Side-chain changes in a minibinder against Immunity protein 10

The target is Immunity protein 10 from Pseudomonadota: MNHAAPEPVATVFEVVELFVGDDDGMLWLTLGFASLGEPLDVLHIVCGKAPTGILEEDALYLERTSQDLACSGEVLALAVRGEGLALALTPEGAGALDLPEHTRFAFEAQPALFAQAAAHLAQMAAVGHACIATNGHPNDDSNGRP

The starting minibinder is: GIRVEFQTELDREIFEALARMMMADGDRFDEEGSKVADELRGSGDPQERRVAIFILALFSRISYKRKRGELR

Predicted structure:
Amino acid sequence: MNHAAPEPVATVFEVVELFVGDDDGMLWLTLGFASLGEPLDVLHIVCGKAPTGILEEDALYLERTSQDLACSGEVLALAVRGEGLALALTPEGAGALDLPEHTRFAFEAQPALFAQAAAHLAQMAAVGHACIATNGHPNDDSNGRP
Amino acid sequence: GIRVEFQTELDREIFEALARMMMADGDRFDEEGSKVADELRGSGDPQERRVAIFILALFSRISYKRKRGELR
Repeated sequence: MNHAAPEPVATVFEVVELFVGDDDGMLWLTLGFASLGEPLDVLHIVCGKAPTGILEEDALYLERTSQDLACSGEVLALAVRGEGLALALTPEGAGALDLPEHTRFAFEAQPALFAQAAAHLAQMAAVGHACIATNGHPNDDSNGRP
Repeated sequence: GIRVEFQTELDREIFEALARMMMADGDRFDEEGSKVADELRGSGDPQERRVAIFILALFSRISYKRKRGELR
């Protein structure tokens, strides 16, 4: 007997700009997205390349538009879903970023940006961010295990 | 139609030029640069908005380093 849990309703934004980087000990990704009736909005996602083992230092840092809207460690999930990204935030993170708790980023106008974003997110997941999920399991091929 | 080319190499060059400019003028520049970026983000000119995004991306990385105690 399955009662369907309510699926979260996500606000969808179209990504029109993407910048990624791997420099100065950091991996970072910036989404420029269209929002209703506003100048172009941005979301910055930053992490270190070398985990320290300290949760606060190893947390994803998110900043929307300006430094006044920022949080660390408030991402519940950042996932590649279909040909877009799904972001789930704690209520605290959503409040800090002035974003919904559930947001999707679509790449319908520029699918090449999605491929670039997904590849960069895979790098960020590989440094140890369990909240980042990709569609594949690199090295999930178990050598010698049937 | 007109083809607008937003090359990855162009994006990197703009980013690196802005980063060099900001690092040369240290602490004072990051406050004033943030004001300029906020104004450019509101511009009706798409190229000015793109420059604003580059500036804001640089500042978000500075903020990250400060939270880790790597900058003073």

Nothing here was measured; every structure and every effect on binding is a computed prediction.

The first step, Ala57Met in the binder's third helix, greatly improves predicted binding. The starting design cannot be placed reliably on the target, whereas Met57 settles against target Phe19, Trp28, Thr30 and His44. A long, flexible, nonpolar side chain probably covers these largely aromatic strand residues in a way a methyl group cannot. This variant becomes the incumbent, the design on which further mutations are made.

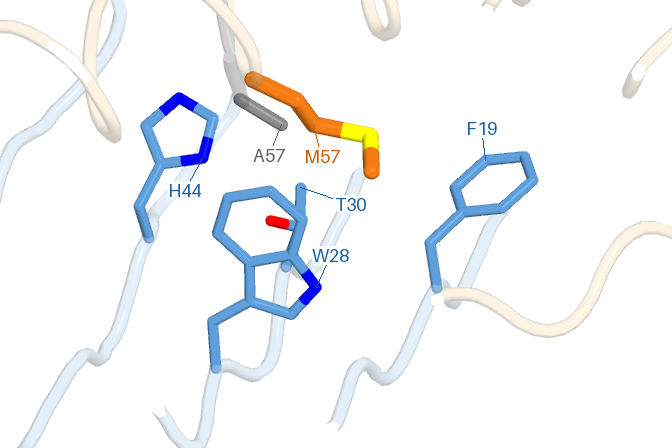
Ala57Met, with the old side chain in gray, the new one in orange, and target Phe19, Trp28, Thr30 and His44 in blue. Here and below, any dashes link polar atoms that lie close in one sampled model; the text follows the consensus of the predictions, so the two can differ.

The Ile53Gln variant loses a great deal of predicted affinity. Binder Ile53, also in helix 3, rests on target Glu17, Phe19 and Leu40; with glutamine, no dependable binding mode remains. Burying a polar amide beside hydrophobic residues is the likely cost, and isoleucine stays.

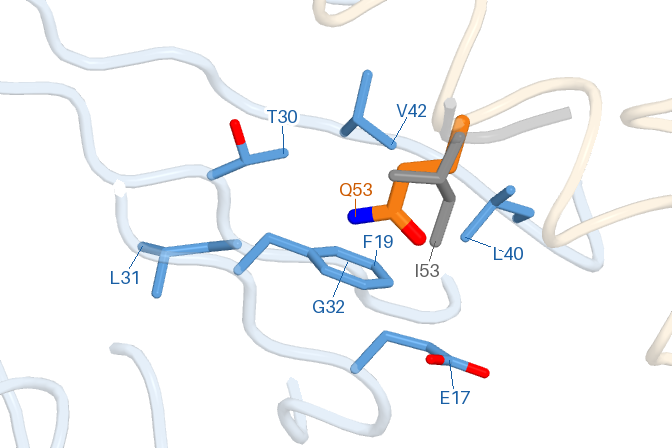
Ile53Gln among target residues including Glu17, Phe19 and Leu40.

Next comes Leu56Val, and modelled binding is sharply diminished by it. From helix 3, Leu56 touches target Val42 and Thr65 and makes a backbone hydrogen bond to target His44. The valine variant has no convincing placement. Valine is shorter and less comfortable in a helix, and either could matter. The incumbent stands.

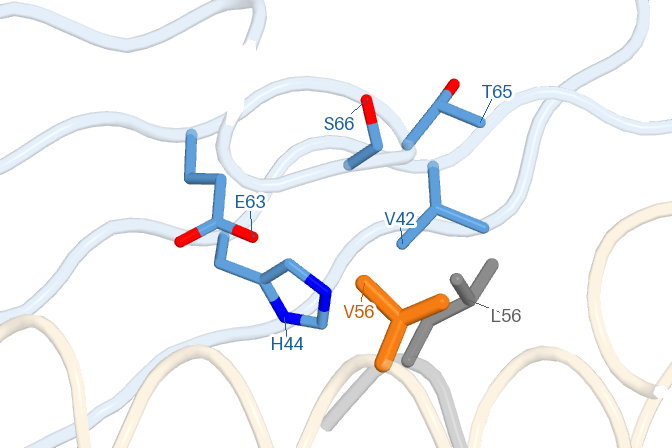
Leu56Val near target Val42, His44 and Thr65.

With Leu56Arg, predicted binding deteriorates badly versus the incumbent. Arginine trades leucine's contacts for packing against target His44 and Ser66 and a salt bridge to target Glu63, while binder Ile53 picks up target Val42. The ion pair apparently cannot replace leucine's nonpolar fit, so the mutation is dropped.

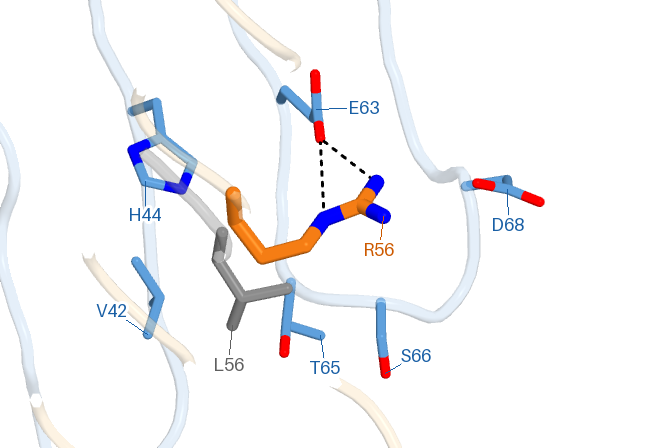
Leu56Arg with target Val42, His44, Glu63, Thr65 and Ser66.

When Glu5His is modelled, the complex is about as stable as before. This residue in the binder's N-terminal loop loses its hydrogen bond to target Gln116 but keeps its packing and backbone pairing with target Val20. The Gln116 bond therefore seems dispensable, though with no gain the incumbent keeps Glu5.

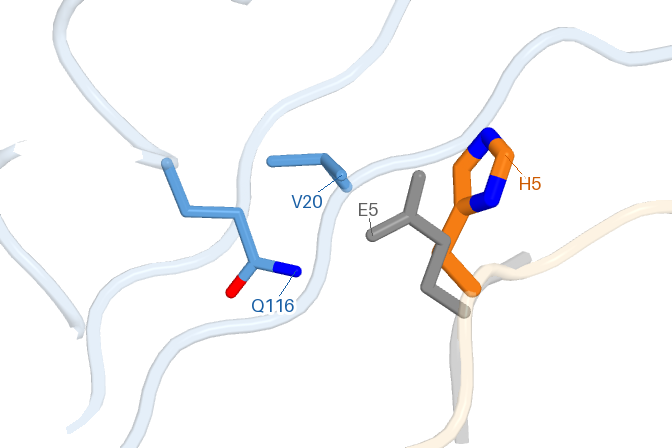
Glu5His beside target Val20 and Gln116.

Here's what Ser63Leu does to this binder: it lowers predicted affinity. The helix 3 serine touches target Tyr61 and hydrogen-bonds to target Glu63. Leucine cannot make that bond and leans on target Gln67 instead, and binder Leu56 loses its backbone bond to target His44. New contacts from binder Arg61 and Lys65 to target Asp23 do not appear to compensate, so leucine is rejected.

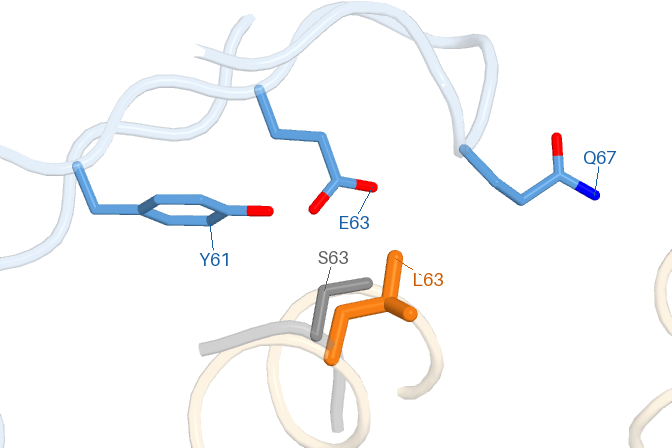
Ser63Leu with target Tyr61, Glu63 and Gln67.

Arg61Pro severely weakens predicted binding. The arginine forms salt bridges with target Asp23 and Asp24 and lies against target Met26 and Trp28; proline retains only Met26. Proline also lacks the backbone NH a helix needs, so strain in helix 3 may add to the lost packing. The incumbent is unchanged.

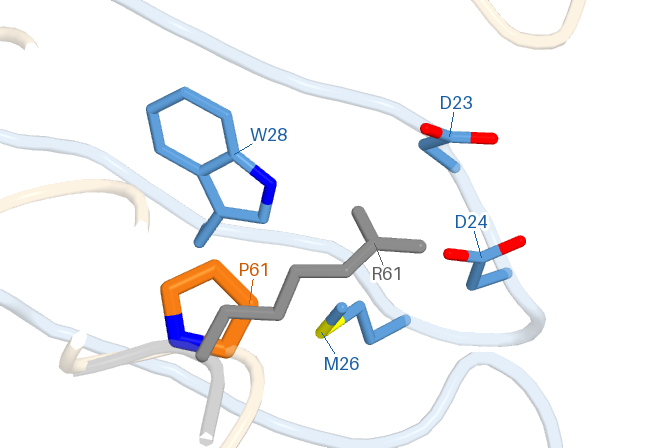
Arg61Pro with target Asp23, Asp24, Met26 and Trp28.

The Ile53Met variant loses affinity in the prediction and is set aside. Methionine keeps target Glu17 and Phe19 but exchanges target Leu40 for Thr30 and Gly32. The loss is milder than with glutamine, which suggests that nonpolar character helps here and that isoleucine's branched shape matters too.

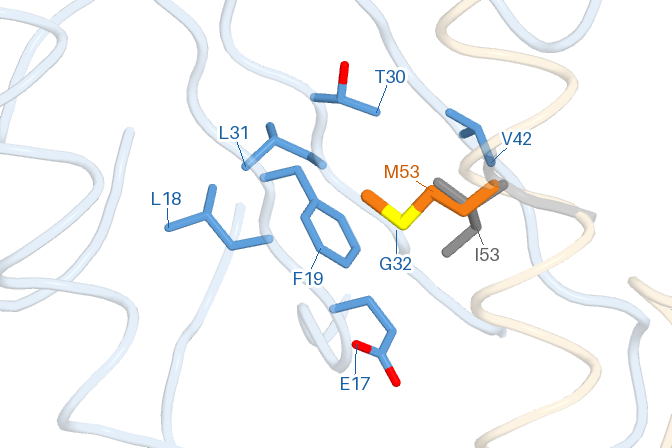
Ile53Met near target Glu17, Phe19, Thr30 and Gly32.

This step examines Ser60Met, and computed binding is greatly enhanced by it. Serine reaches only target His44, while methionine extends from helix 3 across target Met26, Trp28, His44, Val46 and Glu63. It probably fills a largely hydrophobic space that serine leaves open. Elsewhere, binder Val4 meets target Phe19, binder Lys65 switches its salt bridge from target Asp24 to Asp23, and binder Arg61 and Leu56 lose their bonds to target Asp24 and His44, respectively. Met60 joins Met57 in the incumbent.

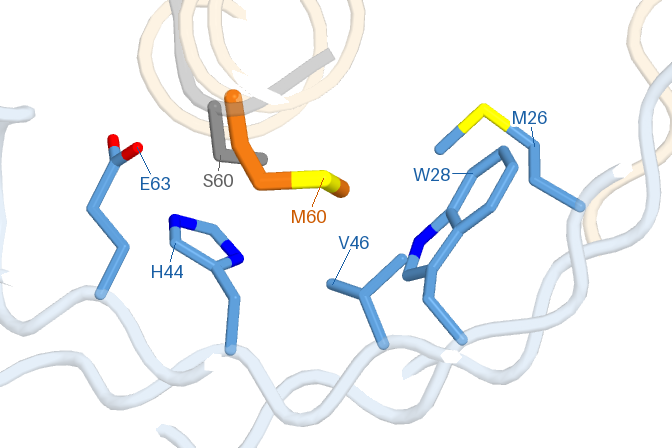
Ser60Met with target Met26, Trp28, His44, Val46 and Glu63.

With Arg3Glu/Glu5Ile/Phe54Ile/Met60Glu, predicted binding falls far below the incumbent's. Binder Glu3 faces target Asp22 with a like charge where arginine had a salt bridge. Binder Glu60 similarly sits near target Glu63 and gives up target Met26, Trp28 and Val46. The new Ile5 and Ile54 still touch target Val20 and Phe19, respectively. Repulsion and lost packing are plausible causes, but no single mutation can be blamed, and the set is discarded.

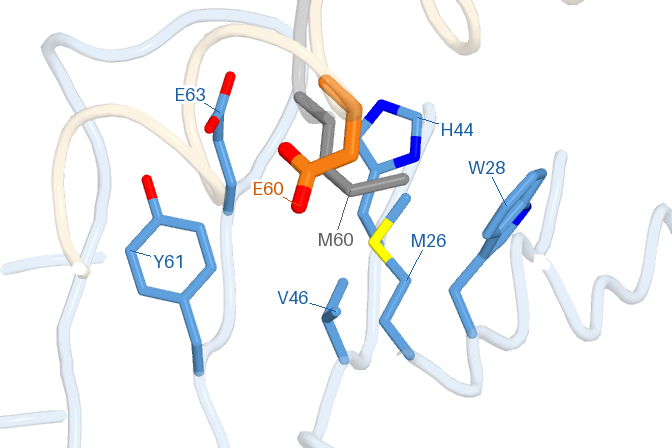
Met60Glu near target Met26, Trp28, His44, Tyr61 and Glu63.

When Gly26Pro/Phe59Ile/Arg61Ile/Ser63His is modelled, the complex is stabilized. Binder Ile61 gives up arginine's salt bridge to target Asp23 and lies against target Met26 and Trp28. Binder His63 hydrogen-bonds to target Glu63 and Gln67, which the incumbent's serine only grazes. Binder positions 26, in helix 2, and 59, in helix 3, make no lasting target contact before or after. Nonpolar cover and a longer polar reach could both help, but their shares are not separated. All four mutations enter the incumbent.

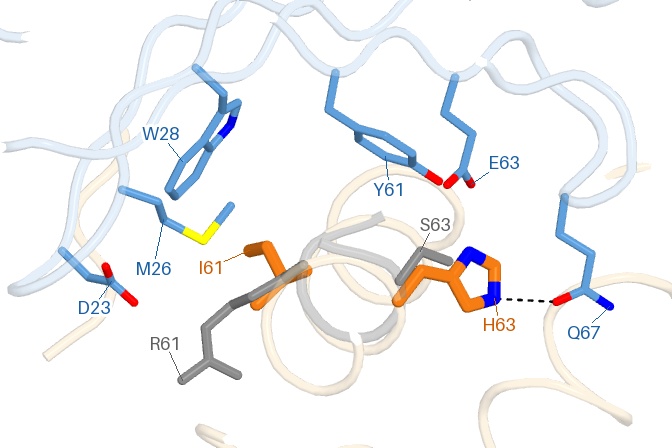
Ser63His and Arg61Ile with target Met26, Trp28, Glu63 and Gln67.

As for Gly1Ser/Asp30Gln/Arg41Thr/Ile61Met, it leaves expected affinity about unchanged. Binder positions 1 and 30 only skim the target either way. In helix 2, Thr41 still touches target Leu40 but loses arginine's hydrogen bond to that residue's backbone, its salt bridge to target Glu38 and its contact with target Thr65. Binder Met61 keeps target Met26 and Trp28 and adds Asp23. These effects may be small or may cancel; none of the mutations is kept.

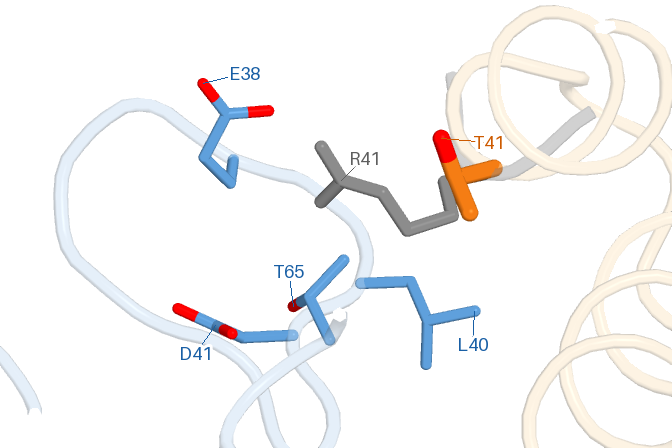
Arg41Thr with target Glu38, Leu40, Asp41 and Thr65.

Glu5Tyr has no appreciable effect on predicted binding and is not adopted. Tyrosine loses the bond to target Gln116 and the packing on target Val20, yet the backbone pairing with Val20 survives. As with histidine, the main chain seems to be what counts here.

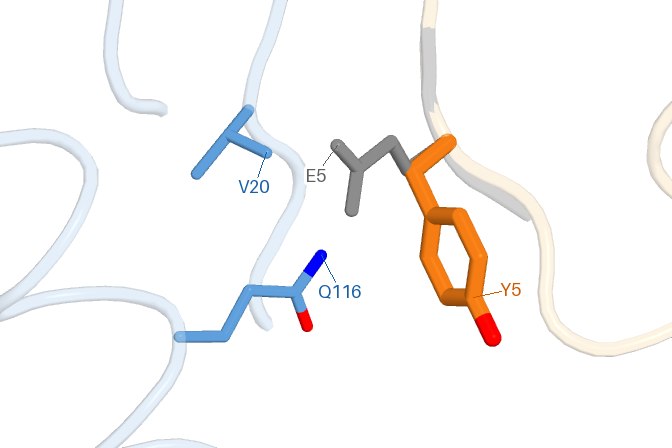
Glu5Tyr beside target Val20 and Gln116.

The Arg49Leu variant roughly keeps its computed affinity. Both side chains reach from helix 3 to target Leu40, so the contact probably needs only a stretch of hydrocarbon, which either supplies. The incumbent retains arginine.

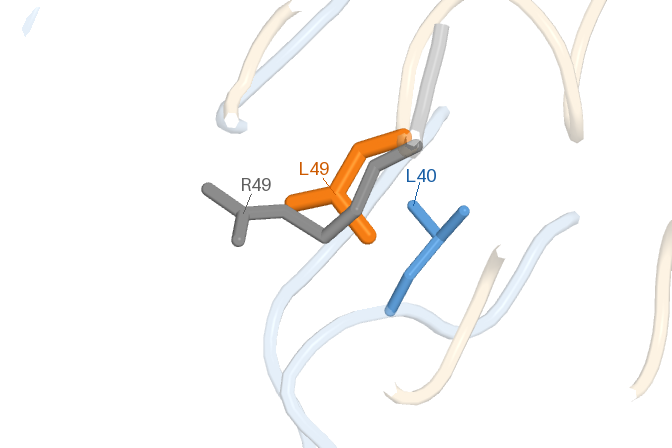
Arg49Leu next to target Leu40.

Here Ile2Val/Arg3Pro/Arg41Ala/Phe54Val is examined, and predicted binding is greatly diminished. Binder Val2 no longer reaches target Trp28, and binder Ala41 keeps only the packing on target Leu40. Binder Pro3 preserves the backbone bond with target Asp22, and binder Val54 still meets target Phe19. Elsewhere, binder Met60 loses target Met26. Trimming several side chains at once may thin the interface too much, though the individual costs are unknown. The incumbent stays.

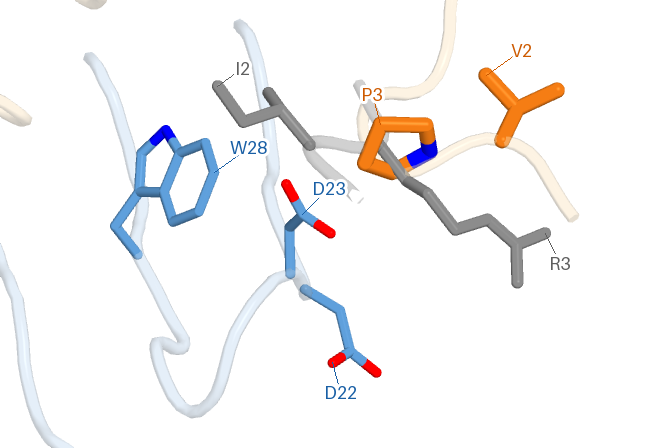
Arg3Pro and Ile2Val with target Asp22, Asp23 and Trp28.

With Asp30His/Arg41Trp/Leu56Thr/Lys65Tyr, modelled binding deteriorates versus the incumbent. Binder Trp41 covers target Leu40 and Val42 but lacks arginine's polar bonds. Binder Thr56 swaps leucine's packing for a hydrogen bond to target His44. Binder Tyr65 replaces a salt bridge to target Asp23 with hydrogen bonds to that residue and the target Gly25 backbone, while position 30 remains peripheral. The earlier substitutions make the loss of Leu56 a reasonable suspect, but this step does not isolate it. The set is dropped.

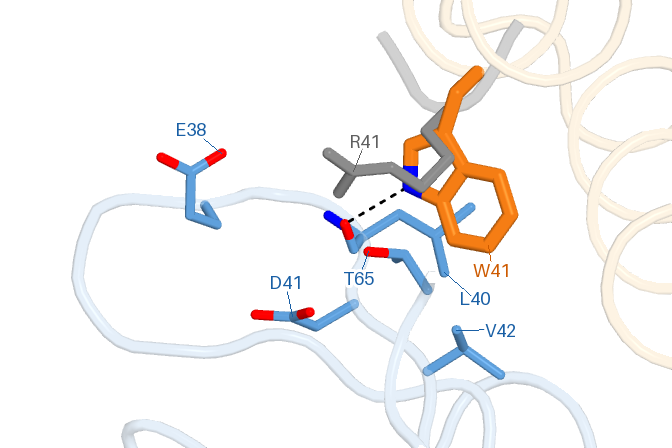
Arg41Trp with target Glu38, Leu40, Val42 and Thr65.

The best design overall carries Gly26Pro/Ala57Met/Phe59Ile/Ser60Met/Arg61Ile/Ser63His and is predicted to bind far better than the start, with a confidently modelled interface. Its sequence is: GIRVEFQTELDREIFEALARMMMADPDRFDEEGSKVADELRGSGDPQERRVAIFILMLIMIIHYKRKRGELR

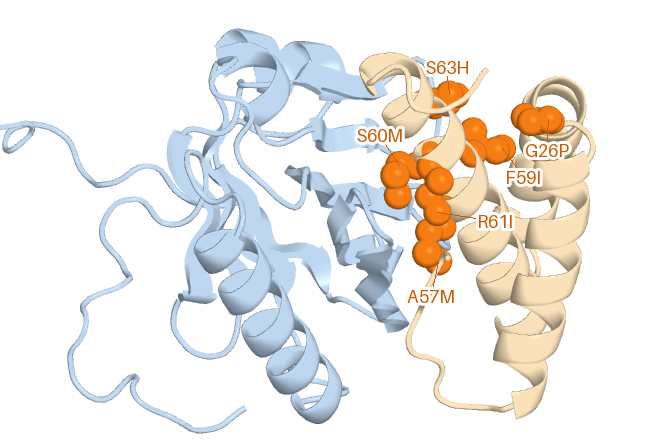
The whole final complex, with the target pale blue, the binder pale orange, and side chains that differ from the start as orange spheres.

For this target, the predictions favor a helix that lays nonpolar side chains across the strands bearing target Phe19, Met26, Trp28, Val42 and His44. Methionines at binder positions 57 and 60 have the clearest support, along with isoleucine at 53 and leucine at 56. Binder position 61 accommodates isoleucine or methionine, and 63 seems to suit a hydrogen-bonding partner for target Glu63, although those substitutions succeed or hold steady only in combinations. The binder's N-terminal loop pairs with the backbone of target Val20 and Asp22, and binder positions 5 and 49 tolerate the single changes tried.

The predictions disfavor glutamine or methionine at binder position 53, valine or arginine at 56, proline at 61 and leucine at 63. Less directly, they argue against placing acidic side chains beside target Asp22 and Glu63, and against shortening several contacting side chains together.